The target is a type II toxin-antitoxin system PemK/MazF family toxin from Frankia sp. CiP3.

Target sequence: MTPGEVLLVDLEPVTGNEQGGLRPAVVISNTGYDQLVAGRLLVVCPITSRDRELAHHVPVTRAPTHRLNRPSWVMCEQPRTISSRRVNRSLGTLTPADVDRVATVVHRLLHRG

Starting binder: SKKAIRTVKKLAINLVVALVDGDKKKAKKAYKKLLSFLKKNGFSKKIIKLLKKFFKKSMKELGGWDDDDSDFYKKLMKLAKKEQ

Every structure and binding outcome here is computed, not measured.

## Asp21Pro + Trp65Tyr

The binder's Asp21 forms salt bridges with target Arg67 and Arg89, while its Trp65 lies against target Arg23, Pro24 and Ile47 to Ser49. This variant is expected to be a much weaker binder, so the start remains the running best. Tyr65 covers similar ground, but the salt bridges go and the pose shifts. Proline, uncharged and awkward in a helix, is the likelier culprit.

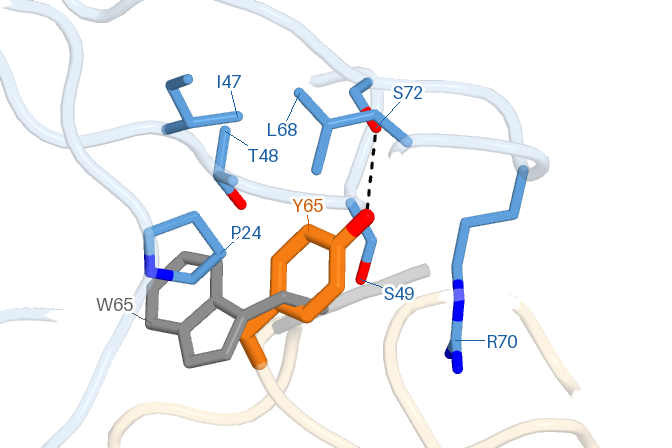
Trp65Tyr near target Pro24, Ile47 and Ser72, with the old binder laid onto the new pose, the old side chain gray, the new orange and target residues blue. Each close-up shows one of several predicted models, with close polar atoms joined by dashes; the text follows the consensus of the predictions, so the two can differ.

## Ile13Val + Asp66Pro

Ile13 on the binder's first helix touches target Leu22 and Asn88, and loop residue Asp66 pairs with target Arg70. The swaps are computed to be unfavorable and are dropped. Val13 no longer reaches Leu22, Pro66 finds no steady partner, and the binder repositions. Either loss could be responsible.

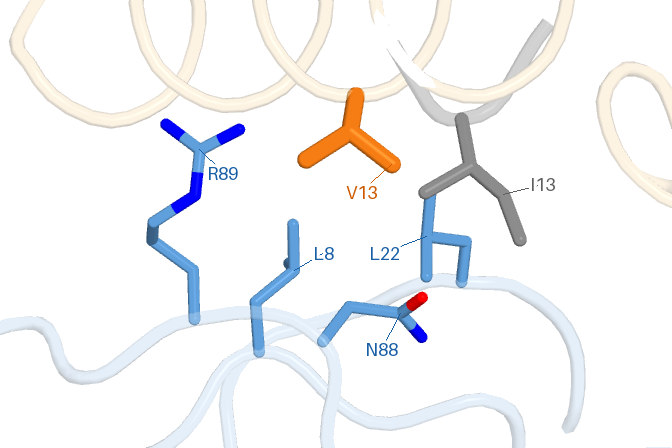
Ile13Val beside target Leu22 and Asn88.

## Val20Phe + Tyr73Phe + Lys74Leu

In the binder, Val20 grazes target Leu91, Tyr73 hydrogen-bonds to target Asp10 and leans on Leu22, and Lys74 touches target Gly21. A weaker binder is expected, so none is kept. Phe20 reaches target Arg67, Phe73 retains only Leu22, and Leu74 rests on target Glu12 and Gly21. Leucine cannot complement that glutamate's charge, which may matter.

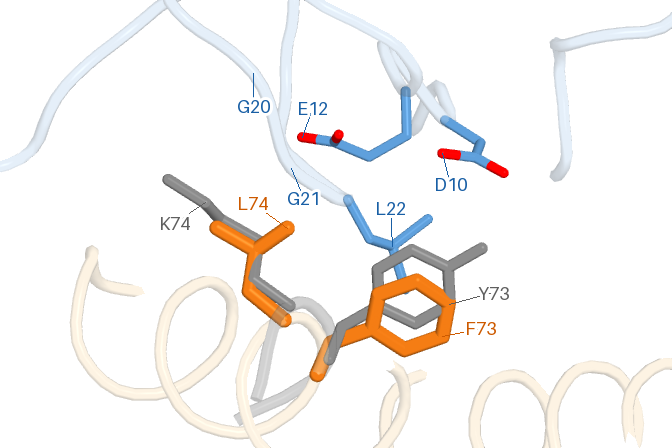
Tyr73Phe + Lys74Leu near target Asp10, Glu12, Gly21 and Leu22.

## Val17Ile + Val20Ile

The binder's Val17 rests on target Arg89, and its Val20 only brushes target Leu91. This variant is expected to be a stronger binder and becomes the running best. Both isoleucines reach target Leu8, so slightly longer side chains probably bury this hydrophobic strand residue better.

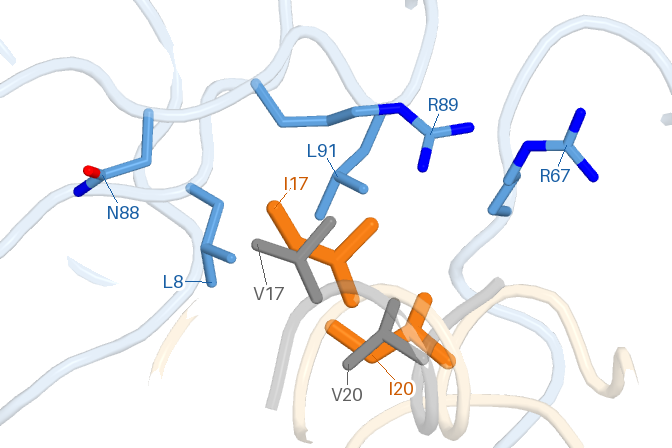
Val17Ile + Val20Ile near target Leu8, Arg89 and Leu91.

## Ile17Val + Tyr73His + Lys74Glu

Binder Ile17 now touches target Leu8 and Arg89, Tyr73 contacts target Asp10 and Leu22, and Lys74 lies by target Glu12. The combination is computed to be unfavorable and is discarded. Val17 loses Leu8, His73 loses Asp10, and Glu74 brings negative charge close to Glu12. Poorer packing and repulsion plausibly add up.

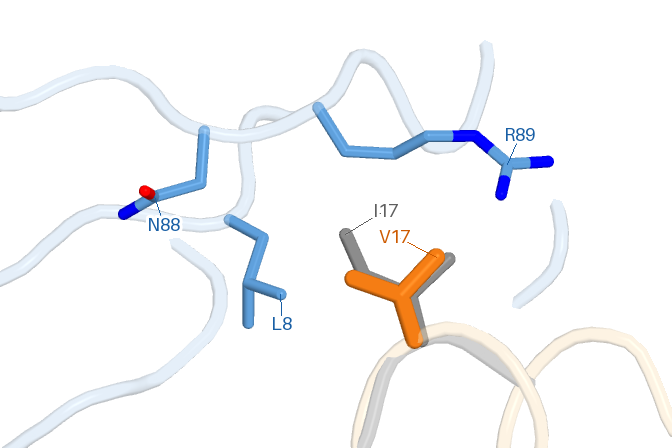
Ile17Val near target Leu8 and Arg89.

## Leu62Ile + Trp65Phe

In the binder's loop, Leu62 skims target Arg70, and Trp65 spans target Arg23, Pro24 and Ile47 to Ser49. The pair is computed to be favorable, giving a new running best. Ile62 stays marginal and Phe65 keeps only Arg23 and Pro24. The smaller ring may leave room for binder Asp67, which now nestles against target Thr48, though it gives up a hydrogen bond to Ser49.

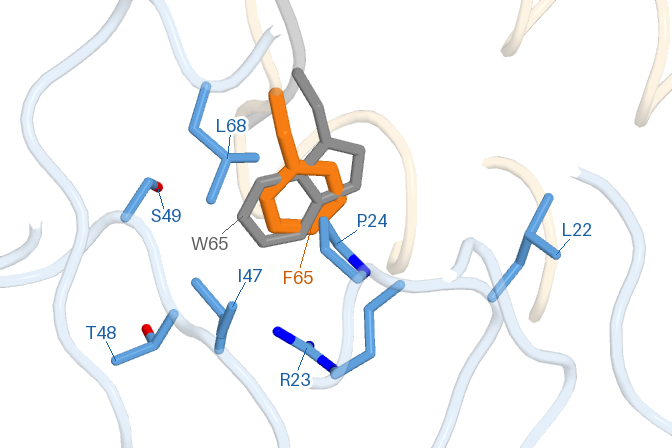
Trp65Phe near target Arg23, Pro24 and Thr48.

## Ile13Arg + Gly64Tyr

Binder Ile13 sits against target Leu22 and Asn88, while Gly64 hardly meets target Arg67, Asn69 and Arg70. The result is expected to be a far weaker binder and is set aside. Arg13 gains a salt bridge to target Asp10, and Tyr64 lies on Arg70, but binder Glu61 and Gly63 lose their backbone hydrogen bonds to that arginine. Replacing the flexible glycine may distort the loop.

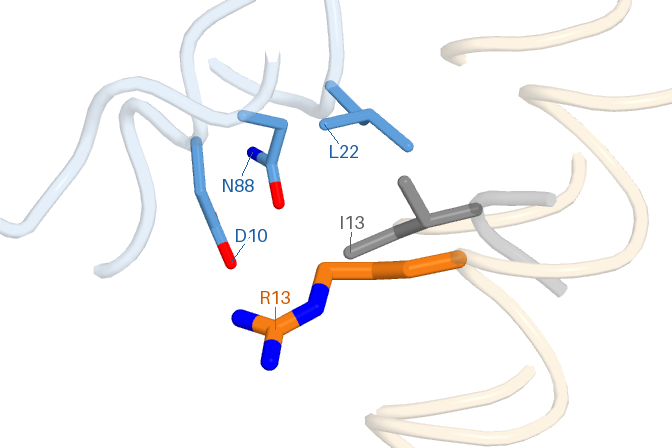
Ile13Arg near target Asp10, Leu22 and Asn88.

## Asp71Gln + Tyr73Arg

The binder's Asp71 has no steady partner here, and its Tyr73 contacts target Asp10 and Leu22. These swaps are computed to be unfavorable, leaving the running best unchanged. Gln71 remains unengaged, while Arg73 pairs with Asp10 and still touches Leu22. Perhaps an exposed salt bridge is a poor trade for an aromatic ring.

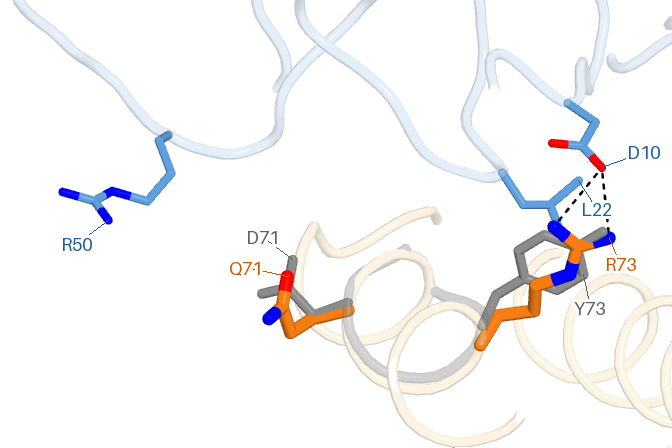
Asp71Gln + Tyr73Arg with target Asp10, Leu22 and Arg50.

## Asp21Tyr + Asp67Gln

Binder Asp21 pairs with target Arg67 and Arg89. Binder Asp67 pairs with target Arg23 and Arg50 and hydrogen-bonds to Thr48 and Ser49. A much weaker binder is expected, and both aspartates stay. Tyr21 touches Arg67 and target Leu91, Gln67 holds only Arg23, and the pose moves. Neutral side chains probably serve these basic patches poorly.

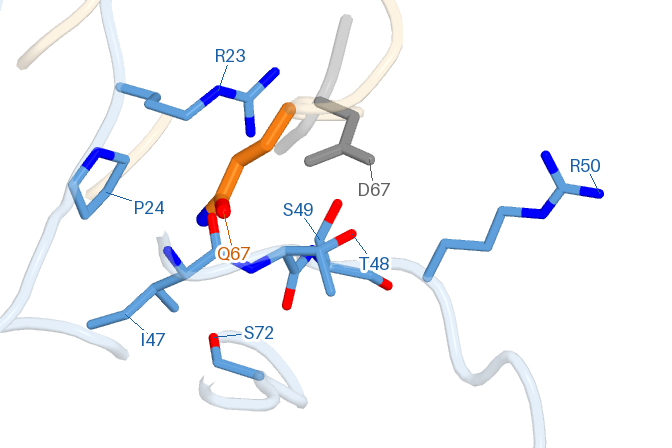
Asp67Gln near target Arg23, Thr48, Ser49 and Arg50.

## Ala12Gly + Phe37Tyr + Tyr73Phe

Binder Ala12 and Phe37 make no lasting target contact, while Tyr73 hydrogen-bonds to target Asp10 and touches Leu22. Together the swaps are computed to be favorable, and all join the running best. Gly12 and Tyr37 stay off the interface, and Phe73 keeps only Leu22. The contacts don't explain the gain, though the tyrosine hydroxyl appears dispensable. Phe73 also featured in an earlier, unfavorable combination, so it cannot claim the credit.

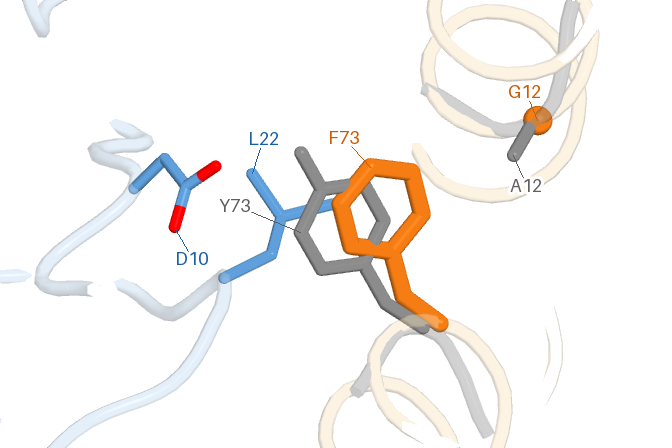
Ala12Gly + Tyr73Phe with target Asp10 and Leu22.

## Glu61His + Asp67Asn + Ser70Lys

The backbone of binder Glu61 bonds to target Arg70, Asp67 engages target Arg23 and Thr48 to Arg50, and Ser70 hydrogen-bonds to target Leu22 and Arg23. This set is computed to be highly unfavorable and is dropped. His61 and Asn67 scarcely reach the target, and Lys70 puts positive charge beside Arg23. Making the binder more positive likely works against this arginine-rich surface.

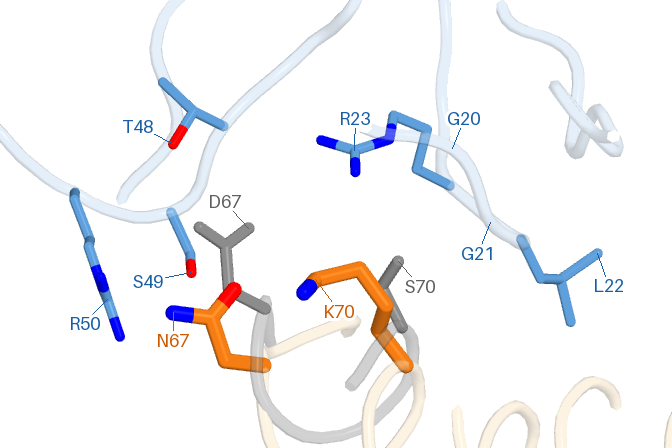
Asp67Asn + Ser70Lys near target Leu22, Arg23, Ser49 and Arg50.

## Phe65Trp + Phe73Tyr

Binder Phe65 rests on target Arg23 and Pro24, and Phe73 on target Leu22. Restoring the original rings is expected to give a weaker binder, so the phenylalanines remain. Trp65 regains target Ile47 to Ser49 and Tyr73 regains Asp10, but binder Asp67 stops nestling against Thr48 and Ser49. That fits the idea that tryptophan crowds it, although the reversions are not tested separately.

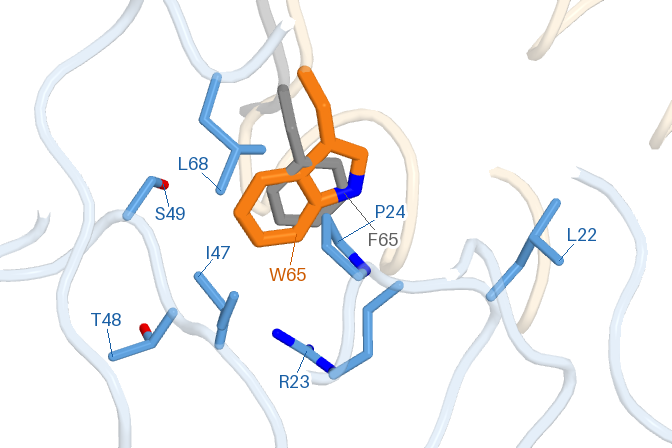
Phe65Trp near target Arg23, Pro24, Thr48 and Ser49.

## Ile13Arg + Asp21Met

The binder's Ile13 contacts target Leu22 and Asn88, and its Asp21 bridges target Arg67 and Arg89. The variant is expected to be a much weaker binder and goes no further. Arg13 hydrogen-bonds to Asn88 but leaves Leu22, while Met21 touches Arg67 without any charge pairing. Losing hydrophobic cover and an acidic anchor probably explains the decline.

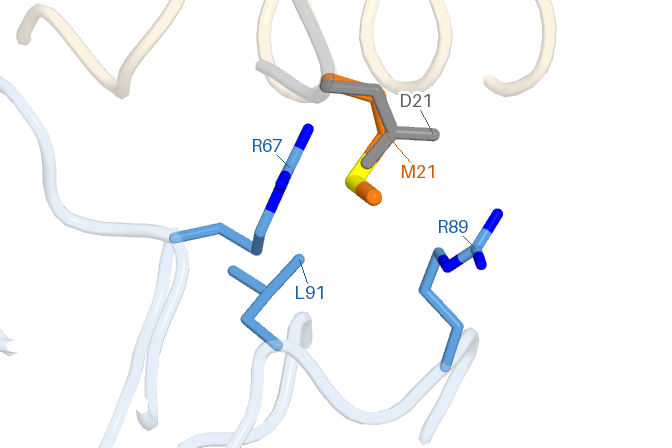
Asp21Met near target Arg67 and Arg89.

## Gly63Met + Asp66Leu + Asp71Glu

Binder Gly63 and Asp66 hold target Arg70, by backbone hydrogen bond and salt bridge respectively, and Asp71 now pairs with target Arg50. These swaps are computed to be strongly unfavorable and are not kept. Met63 preserves the backbone bond, but Glu71 loses its partner and the pose shifts. Leu66 settles on target Pro24 and Ser49, apparently displacing binder Phe65.

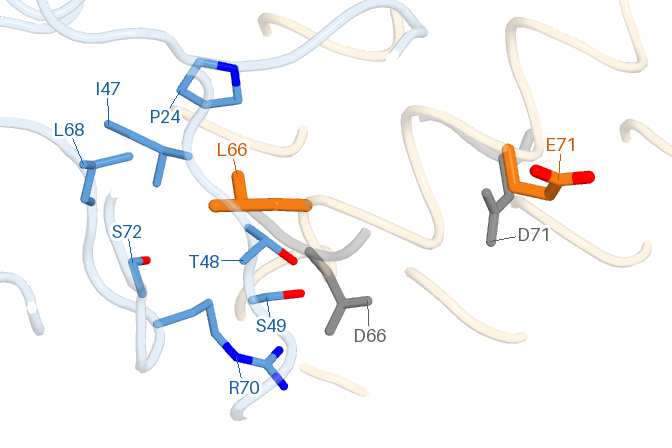
Asp66Leu + Asp71Glu with target Pro24, Ser49 and Arg70.

## Ile20Trp + Gly64Asn

Binder Ile20 now only grazes target Leu8, Arg67 and Leu91, and Gly64 lightly meets target Asn69 and Arg70. A far weaker binder is expected, so the running best stands. Trp20 reaches Leu8 and target Arg23 and Pro24, and Asn64 lies against Asn69 and Arg70. As with Tyr64, the loop's backbone bonds to Arg70 vanish, suggesting it needs glycine, though the bulky tryptophan could contribute.

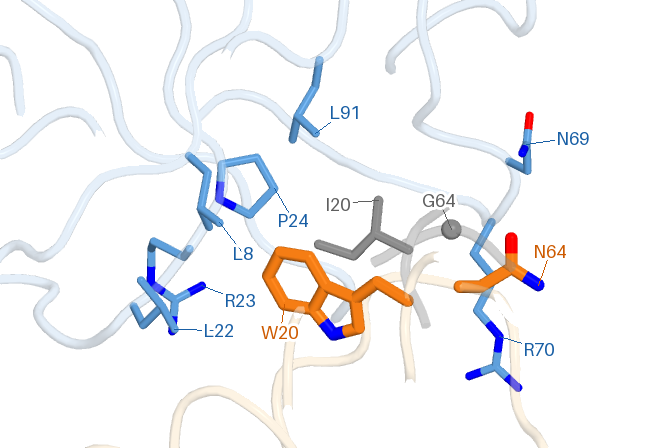
Ile20Trp + Gly64Asn near target Leu8, Pro24, Asn69 and Arg70.

## Asp67Asn + Lys74His

Binder Asp67 ties together target Arg23, Thr48, Ser49 and Arg50, while Lys74 now forms a salt bridge with target Glu12. The pair is computed to be very unfavorable and is discarded. Asn67 merely brushes Arg50, His74 touches Glu12 without a salt bridge, and the binder shifts. Asparagine is nearly aspartate's shape, so charge is probably what holds this site.

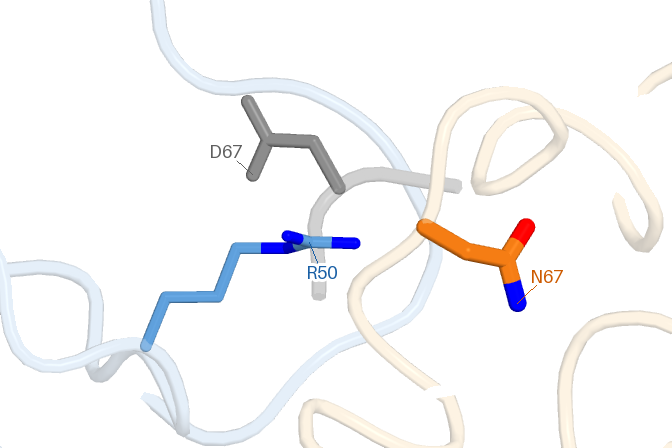
Asp67Asn near target Arg50, with the old binder laid onto the new pose.

## What this target wants

The overall best carries Ala12Gly + Val17Ile + Val20Ile + Phe37Tyr + Leu62Ile + Trp65Phe + Tyr73Phe. It has a confidently predicted interface and is expected to be a much stronger binder than the start.

Final binder: SKKAIRTVKKLGINLVIALIDGDKKKAKKAYKKLLSYLKKNGFSKKIIKLLKKFFKKSMKEIGGFDDDDSDFFKKLMKLAKKEQ

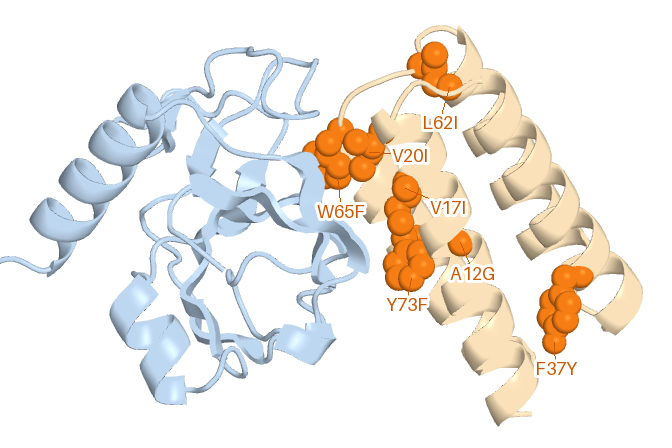
The final complex, with the target pale blue, the binder pale orange and side chains that differ from the start as orange spheres.

Swaps always came in groups, so preferences at single positions are inferences. The predictions favor acidic side chains facing the target's arginines: binder Asp67 at Arg23 and Arg50, Asp21 at Arg67 and Arg89, and Asp66 at Arg70. Binder Lys9 and Lys74 complement target Asp10 and Glu12, while Ser70 offers a small polar partner for target Arg23.

They also favor moderately sized hydrophobic groups: binder Ile13, Val16 and Phe73 around target Leu22, Ile17 and Ile20 near target Leu8, and Phe65 on target Arg23 and Pro24. Glycine at binder position 64 seems to preserve the loop's backbone grip on target Arg70.

The predictions argue against neutralizing those aspartates, placing like charges together, putting large rings at binder position 20, or trading Ile13 or the ring at 73 for arginine.